Minibinder design against a DUF3168 domain-containing protein

The target is a DUF3168 domain-containing protein from an unclassified Autographiviridae phage.

Target sequence: MARDVSNFIRISIPVSVLRTEPVHEAVKTLTAAAGGGTSWSADGAWFDSEDNLHSESVRVFVWNFHTDDYGKVDAAARQLVERLFEAGEKAVLKERNYDLGIAERARTVPGYAARMLFAPTKH

Starting binder sequence: DEEIVLANDPVRGTRVRFIFRGKTATVRIFDRSGRLLSNDDMEIQYMGRDGEPDDPNAVTSVDARRADGSRVLFLITAKKEVYMKELRPQ

Here is the predicted structure of the unmutated complex.
């Protein structure tokens, strides 16, 4: 029988920062909190404020997890985002899907959202 | 020094009042007539916000533990709805 791991967090990480120790360790911590993860290679592309196209290789990670592990998974995900900002990333794409399994509603609650998170203002 | 959050639980048809004070929360649940159904003082194990205040999909998460050791997760939405799930103890 499959275990219910319908919750997920998905974060795209540039390959260049993924190799750094703090980011690599944060990925391992989140993977352990969720009980596993999967990832694949992709290319990201975006325009800056001056309409210059940027592209880079990223690795997209997804962590499916059980609701019982919500707190530790969410805390580890926040730490990973923090490590990405510390590594110089200005923005991080984070997707989440929270599914509490409340049968009476027949829908995912609170469901899917995708957010572009921005690094804090400098000192 | 304390923050009060009011939310409706649409699954149970109840109203929930959170009184946050540092790492603790008092959670009171009322029926539709205003009768108190439960009153629990909880230790917050994790609390976080996903989304900015003006995001209609923003969620505040509260993973809390009651005095008897039982765990509960509350997800409080921008629309002042709360969804709660009893969790397995560690």
């Amino acid at each position: 029988m499959a275990r219910d791991v319908s919750n997920f967090i998905r974060i795209s990480i540039p390959v260049s920062v993924l190799r750094t120790e703090p980011v690599h360790e944060a990925v391992k911590t989140l993977t352990a909190a969720a009980g596993g993860g999967t990832s694949w290679s992709a290319d990201g592309a975006w325009f800056d404020s001056e309409d210059n196209l940027h592209s880079e290789s990223v690795r997209v990670f997804v962590w499916n997890f059980h609701t019982d592990d919500y707190g530790k998974v969410d805390a580890a995900a926040r730490q990973l985002v923090e490590r990405l900002f510390e590594a110089g990333e200005k923005a991080v794409l984070k997707e989440r899907n929270y599914d509490l399994g409340i049968a009476e509603r027949a829908r995912t609650v609170p469901g899917y959202a995708a957010r572009m998170l921005f690094a804090p203002t400098k000192h | 020094d304390e923050e009060i959050v009011l939310a409706n639980d649409p699954v149970r048809g109840t109203r929930v009042r959170f009184i946050f004070r540092g790492k603790t929360a008092t959670v009171r649940i009322f029926d539709r007539s205003g009768r108190l159904l439960s009153n629990d003082d909880m230790e917050i194990q994790y609390m976080g916000r996903d989304g900015e205040p003006d995001d209609p999909n923003a969620v505040t998460s509260v993973d809390a533990r009651r005095a008897d050791g039982s765990r509960v997760l509350f997800l409080i939405t921008a629309k002042k709805e709360v969804y709660m799930k009893e969790l397995r103890p560690q």

All structures and binding effects described here are computed predictions, not measurements.

Round 1 makes the binder mutations Tyr46Met and Arg71Glu, and the variant likely loses heavily on binding against the starting design. In that design, Tyr46 on strand 4 rests on target helix residues Gly71, Asp74 and Ala75 and hydrogen-bonds to Asp74 and Arg78. Binder Arg71, on strand 6, hydrogen-bonds to the backbone of target Asp68. The variant has no reliable docked structure. Methionine lacks the ring and hydroxyl, and glutamate brings negative charge toward an acidic loop, so either could be responsible.

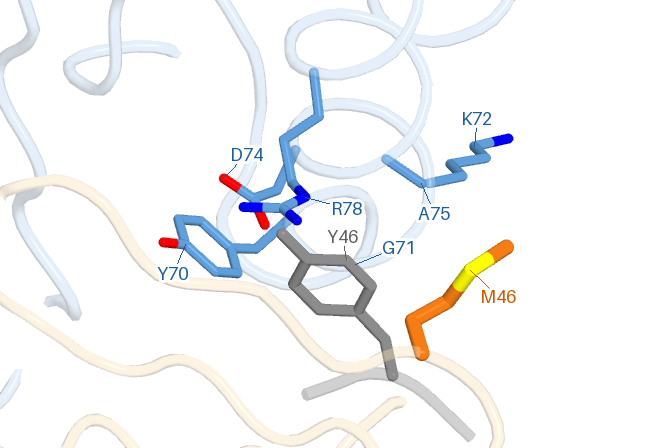
Tyr46Met near target Gly71, Asp74, Ala75 and Arg78, with the old side chain gray, the new one orange and target residues blue. Only one of the repeated predictions is pictured each time, with dashes for its possible hydrogen bonds; the text follows the consensus of the predictions, so the two can differ.

Round 2 tries Asp50Tyr, Ser61Arg and Leu75Ile, and the predicted verdict is greatly reduced binding. Binder Asp50, on strand 4, forms salt bridges with target Lys94, Arg96 and Arg115, which a neutral tyrosine cannot do. Binder Ser61 on strand 5 touches target Tyr70, and Leu75 on strand 6 lies against target Tyr70, Leu100 and Pro110. The variant cannot be placed with confidence. The lost charge is a plausible cause, though a long arginine or a reshaped side chain at 75 could also disturb the fit.

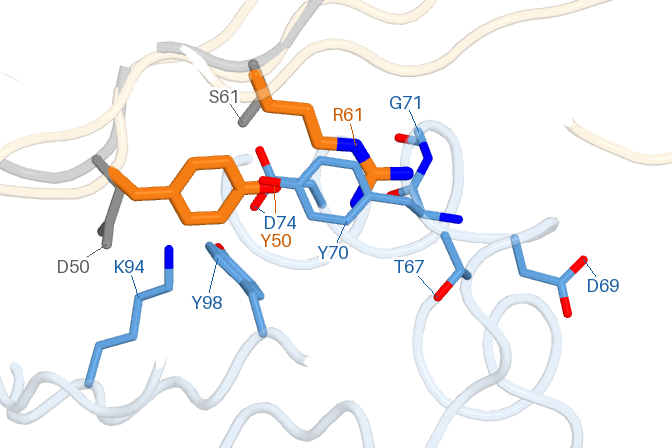
Asp50Tyr and Ser61Arg laid onto the earlier design's pose, with target Tyr70, Asp74, Lys94 and Tyr98.

In round 3, the Leu6Asp, Val11Asp and Tyr46Phe variant is set against the starting design, and its predicted binding is about the same. Binder position 6 has no steady target contact, while loop position 11 gives up target Ile102 and only grazes Ala103. Phe46 loses the tyrosine's hydrogen bonds but lies on target Gly71, Lys72 and Ala75. Elsewhere, binder Val59 and Leu75 gain hydrophobic contacts, and Asp50 loses its salt bridge to target Lys94. The tie suggests that the ring at 46 matters more than the hydroxyl. These mutations are not kept.

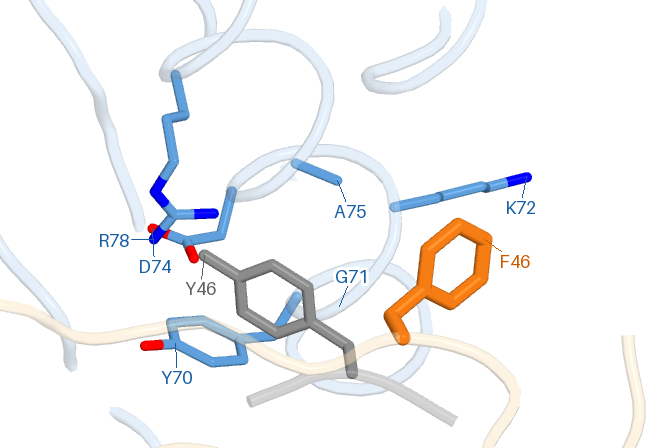
Tyr46Phe beside target Gly71, Lys72, Asp74 and Ala75.

In round 4, the pair Arg49Gln and Asp50Tyr appears detrimental to predicted binding. Binder Arg49 hydrogen-bonds to target Arg78 through its backbone, which glutamine could in principle also do. Tyr50 again removes the acid facing the target's basic patch, making it the likelier culprit, but the variant yields no dependable complex in which to check.

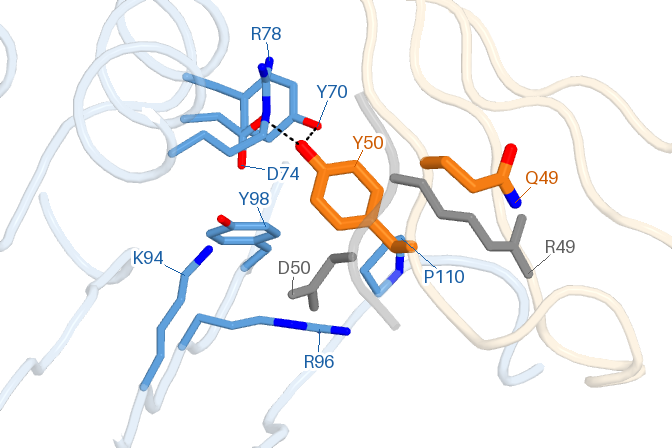
Asp50Tyr and Arg49Gln near target Arg78, Lys94, Arg96 and Tyr98.

Round 5 makes Ala58Glu and Asp63Glu, and the variant likely wins on binding against the starting design. Binder loop position 58 only brushes target Arg115, before and after. On strand 5, Asp63 hardly reaches target Gly71, whereas Glu63 hydrogen-bonds to its backbone, presumably thanks to the extra methylene. Binder Arg88 also gains a salt bridge to target Asp68, while coming close to the like-charged target Arg3. Both mutations are carried forward.

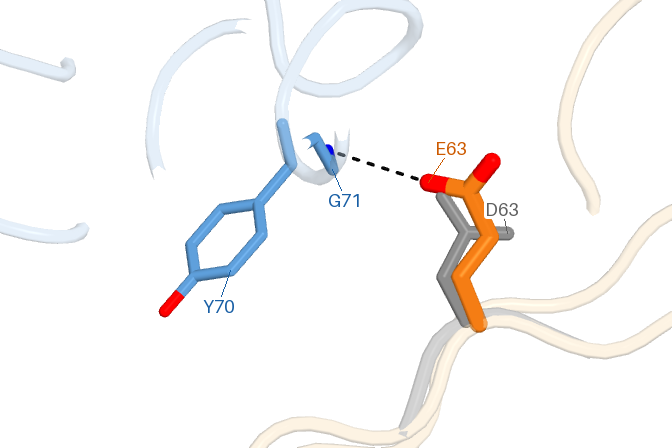
Asp63Glu beside target Tyr70 and Gly71.

Round 6 tries Arg71Asp, Leu73Ser and Lys79Glu, and the computed verdict is sharply reduced binding relative to the best design so far. No trustworthy docking emerges. Binder Asp71 cannot donate the arginine's hydrogen bond to the target Asp68 backbone and may be repelled by that acidic loop. Ser73 removes most of a strand 6 side chain that lies against target Tyr70. Binder Lys79 has no steady contact to lose.

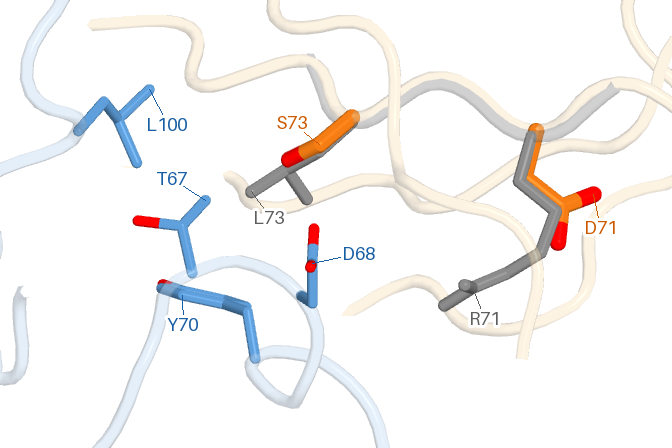
Leu73Ser and Arg71Asp laid onto the earlier design's pose, with target Thr67, Asp68, Tyr70 and Leu100.

In round 7, the Glu58Ala, Ser61Ile and Glu86Asp variant is set against the best design so far, and its predicted binding is far superior. Binder Ile61 gives up the serine's hydrogen bond to target Tyr70 but packs against both Tyr70 and Asp74. A larger hydrophobic side chain probably fills this space better. Binder Asp50 also gains packing and a hydrogen bond with target Tyr98, and Asn57 now touches target Ala113. Position 58, back to alanine, still only brushes the target, and 86 has no steady contact. Ile61 is thus the natural explanation, although it is not tested alone. All three mutations are kept.

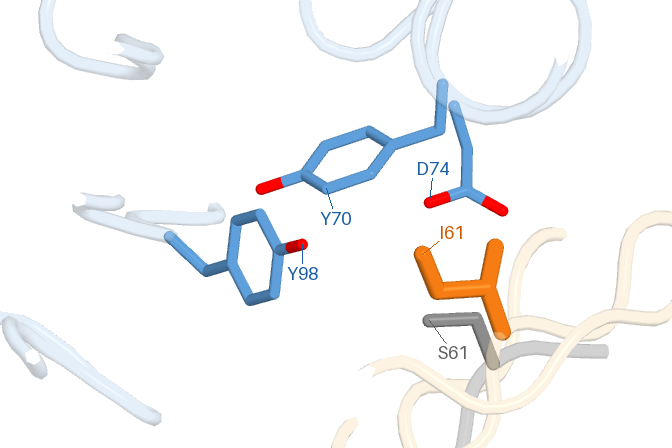
Ser61Ile among target Tyr70, Asp74 and Tyr98.

In round 8, the combination of Tyr46Gln, Arg71Gln, Lys85Arg and Leu87Phe appears strongly detrimental to predicted binding. Gln46 removes the ring from the target helix, and the other mutations alter the binder's edge, where Arg71 now only skims target Asp68 and both Lys85 and Leu87 touch target Thr67. Without a credible model of the complex, the causes cannot be separated.

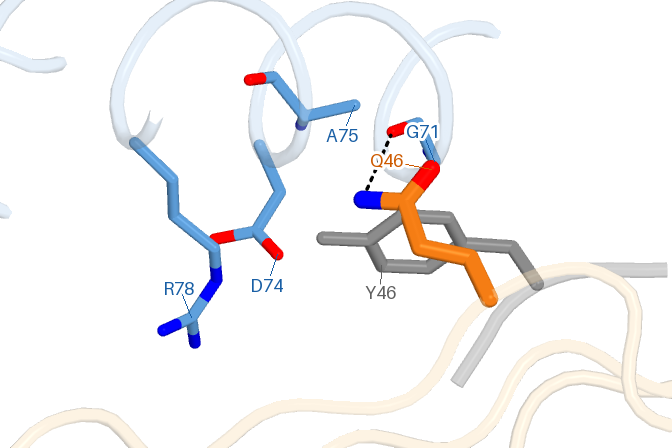
Tyr46Gln near target Gly71, Asp74, Ala75 and Arg78.

Round 9 makes Tyr46Met and Asp50Gln, and the variant likely loses by a wide margin on binding against the best design so far. Its placement on the target is uncertain. Binder Gln50 can hydrogen-bond but has no charge to pair with target Lys94, Arg96 and Arg115, and flexible Met46 probably covers the target helix less well than a flat ring.

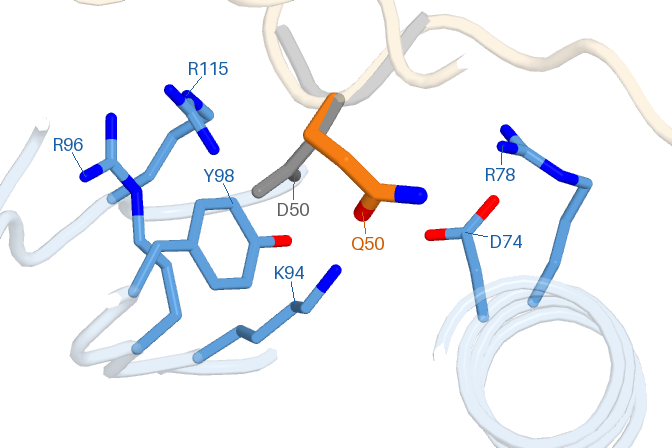
Asp50Gln laid onto the earlier design's pose, with target Lys94, Arg96, Tyr98 and Arg115.

Round 10 tries Val59Asp, Lys85Leu and Leu87Thr, and the predicted verdict is much reduced binding. Binder Val59, on strand 5, sits against target Tyr98 and Pro110. Asp59 instead forms salt bridges with target Arg96 and Arg115, and the binder shifts. Binder Asp50 loses target Tyr98, and Asp55 loses its salt bridge to Arg115. Leu85 moves from target Thr67 to Leu100, while Thr87 has no steady contact. The new salt bridges seem a poor trade for the packing and pairing they replace.

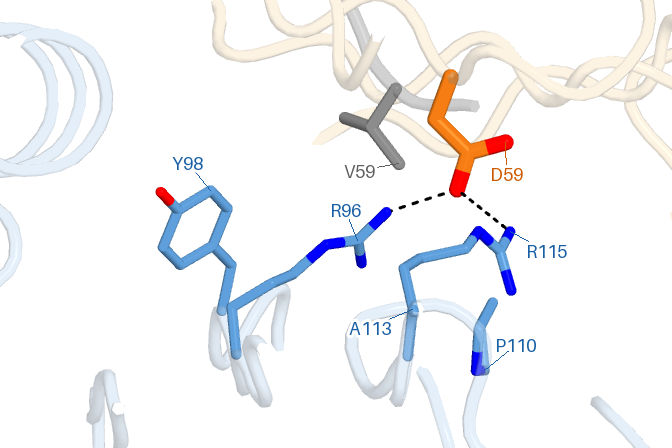
Val59Asp with target Arg96, Tyr98, Pro110 and Arg115.

In round 11, the Arg15His, Asn57Thr, Glu63Asp and Arg88Ser variant is set against the best design so far, and its predicted binding is inferior. Binder position 15 makes no steady contact. Thr57 keeps the loop's backbone hydrogen bonds to target Arg96 and Arg115 and adds a side-chain bond to Arg115, but leaves Ala113. Asp63 loses the hydrogen bond to target Gly71, and Ser88 hydrogen-bonds to target Asp68 without the salt bridge. Giving back the contacts gained in round 5 may explain the decline.

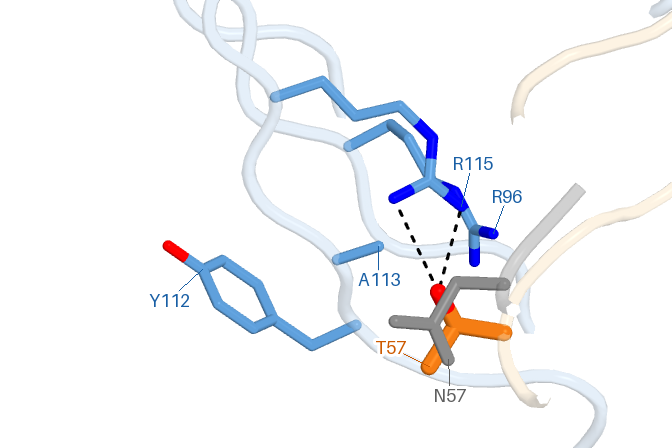
Asn57Thr beside target Arg96, Ala113 and Arg115.

In round 12, the set Tyr46Glu, Gly51Asp and Tyr83Ile appears highly detrimental to modelled binding. Of the tyrosine's partners on the target helix, binder Glu46 retains only Gly71. Binder Tyr83, on strand 7, lies against target Ile102, Val109 and Pro110, whereas Ile83 touches Leu100, Glu104, Thr108 and Val109. Asp51 has no steady contact, and its neighbor Asp50 exchanges salt bridges to target Lys94 and Arg96 for one to Arg78. Losing both rings probably loosens the fit.

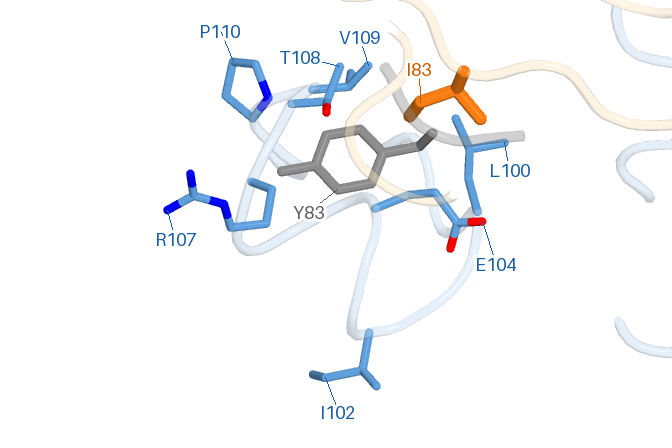
Tyr83Ile among target Leu100, Ile102, Glu104, Thr108, Val109 and Pro110.

Round 13 makes Glu63Val and Lys85Leu, and the variant likely loses heavily on binding against the best design so far. Binder Val63 scarcely reaches target Gly71 and has no side-chain group to hydrogen-bond with it. Leu85 still touches target Thr67, as lysine does. Binder Ile61 also loses target Tyr70, and Tyr83 loses target Pro110, so the damage seems to spread beyond the mutated positions.

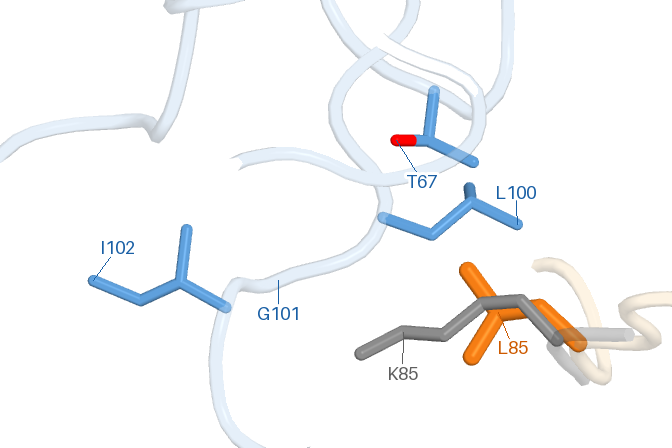
Lys85Leu beside target Thr67, Leu100, Gly101 and Ile102.

Round 14 tries Glu63Ile, Leu73Tyr and Tyr83Gln, and the predicted verdict is severely reduced binding. No convincing complex is obtained. Binder Ile63 cannot make the glutamate's hydrogen bond, Tyr73 may crowd target Tyr70, and Gln83 offers a polar group to the hydrophobic target residues Ile102, Val109 and Pro110. Any of these could contribute.

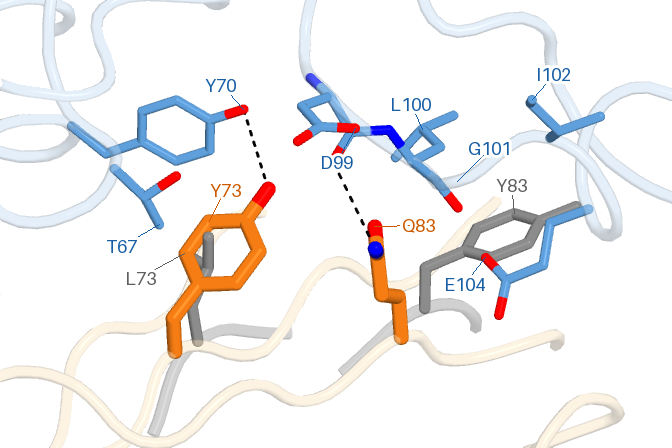
Tyr83Gln and Leu73Tyr near target Tyr70, Leu100 and Ile102.

In round 15, the Arg49Gly and Ile61Val variant is set against the best design so far, and its computed binding is far inferior. Binder Gly49 keeps the backbone hydrogen bond to target Arg78 and adds one to Asp74, though glycine may make the strand more flexible. Val61, a carbon smaller than isoleucine, loses target Tyr70 and only grazes Asp74. The packing of binder Asp50 on target Tyr98 and of Asn57 on Ala113, both gained in round 7, also disappears. This supports the idea that position 61 needs isoleucine's reach.

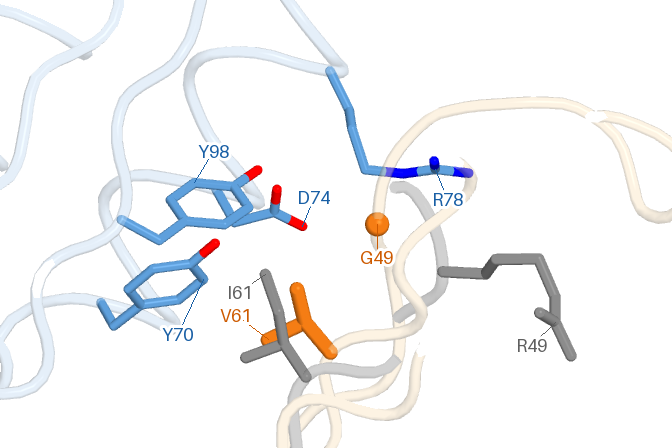
Ile61Val and Arg49Gly with target Tyr70, Asp74, Arg78 and Tyr98.

In round 16, the combination of Asp1Ser, Ile4Thr, Gln45Glu and Val72Ala appears beneficial to predicted binding. None of these binder positions has a steady target contact before or after, and binder Asp50 even loses its hydrogen bond to target Tyr98. The contacts do not explain the gain. All four mutations are carried forward.

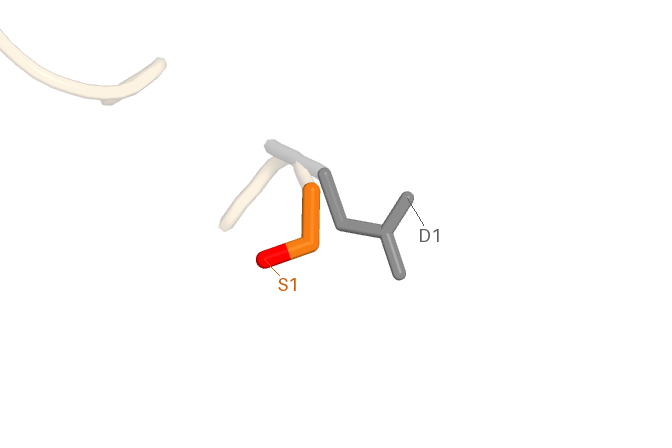
Asp1Ser, with no target residue close enough to be drawn.

Round 17 makes Val59Pro and Lys85Arg, and the variant likely loses by a large margin on binding against the best design so far. Binder Pro59 gives up the valine's contacts with target Tyr98 and Pro110, and proline may distort strand 5. Arg85 keeps the lysine's contact with target Thr67 and hydrogen bond to the Leu100 backbone, adding packing on Ile102 and a salt bridge to Asp68. Yet the binder shifts, and Asp50 loses its bonds to target Lys94 and the Arg115 backbone. As in round 10, replacing Val59 accompanies a displaced binder, which new contacts do not seem to offset.

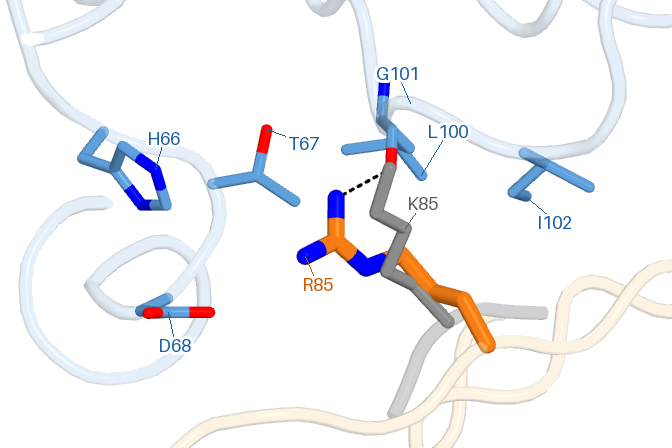
Lys85Arg beside target Thr67, Asp68, Leu100 and Ile102.

The best design overall comes from round 16. It carries Asp1Ser, Ile4Thr, Gln45Glu, Ser61Ile, Asp63Glu, Val72Ala and Glu86Asp, has a confidently modelled interface, and is predicted to bind far better than the starting design.

Final binder sequence: SEETVLANDPVRGTRVRFIFRGKTATVRIFDRSGRLLSNDDMEIEYMGRDGEPDDPNAVTIVEARRADGSRALFLITAKKEVYMKDLRPQ

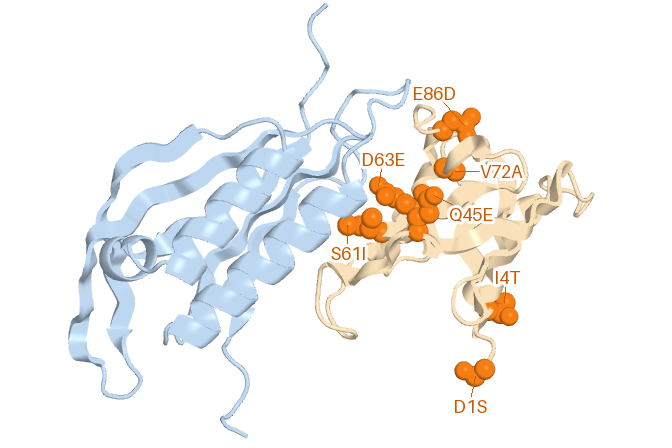
The final complex, with the target pale blue, the binder pale orange and side chains that differ from the start as orange spheres.

The predictions favor a binder with a hydrophobic center and well-placed polar groups around it, although every round changes several residues and single assignments remain inferences. In the center, binder Val59, Ile61, Leu73, Leu75 and Tyr83 cover target Tyr70, Tyr98, Leu100, Ile102, Val109 and Pro110. Isoleucine at 61 fares better than serine, valine or arginine. Along the target helix, the predictions favor an aromatic ring at binder position 46 and a glutamate at 63, long enough to reach the backbone of target Gly71.

The target's basic patch of Lys94, Arg96 and Arg115 appears to want aspartate at binder position 50, supported by Asp55 and the backbone of Asn57. Its Thr67 and Asp68 loop is best served by keeping binder Lys85, Leu87 and Arg88. The predictions disfavor removing the charge at 50, losing the ring at 46 or 83, placing an acid at 71, shortening 61 or 63, and putting aspartate or proline at 59, even when a variant gains salt bridges in return.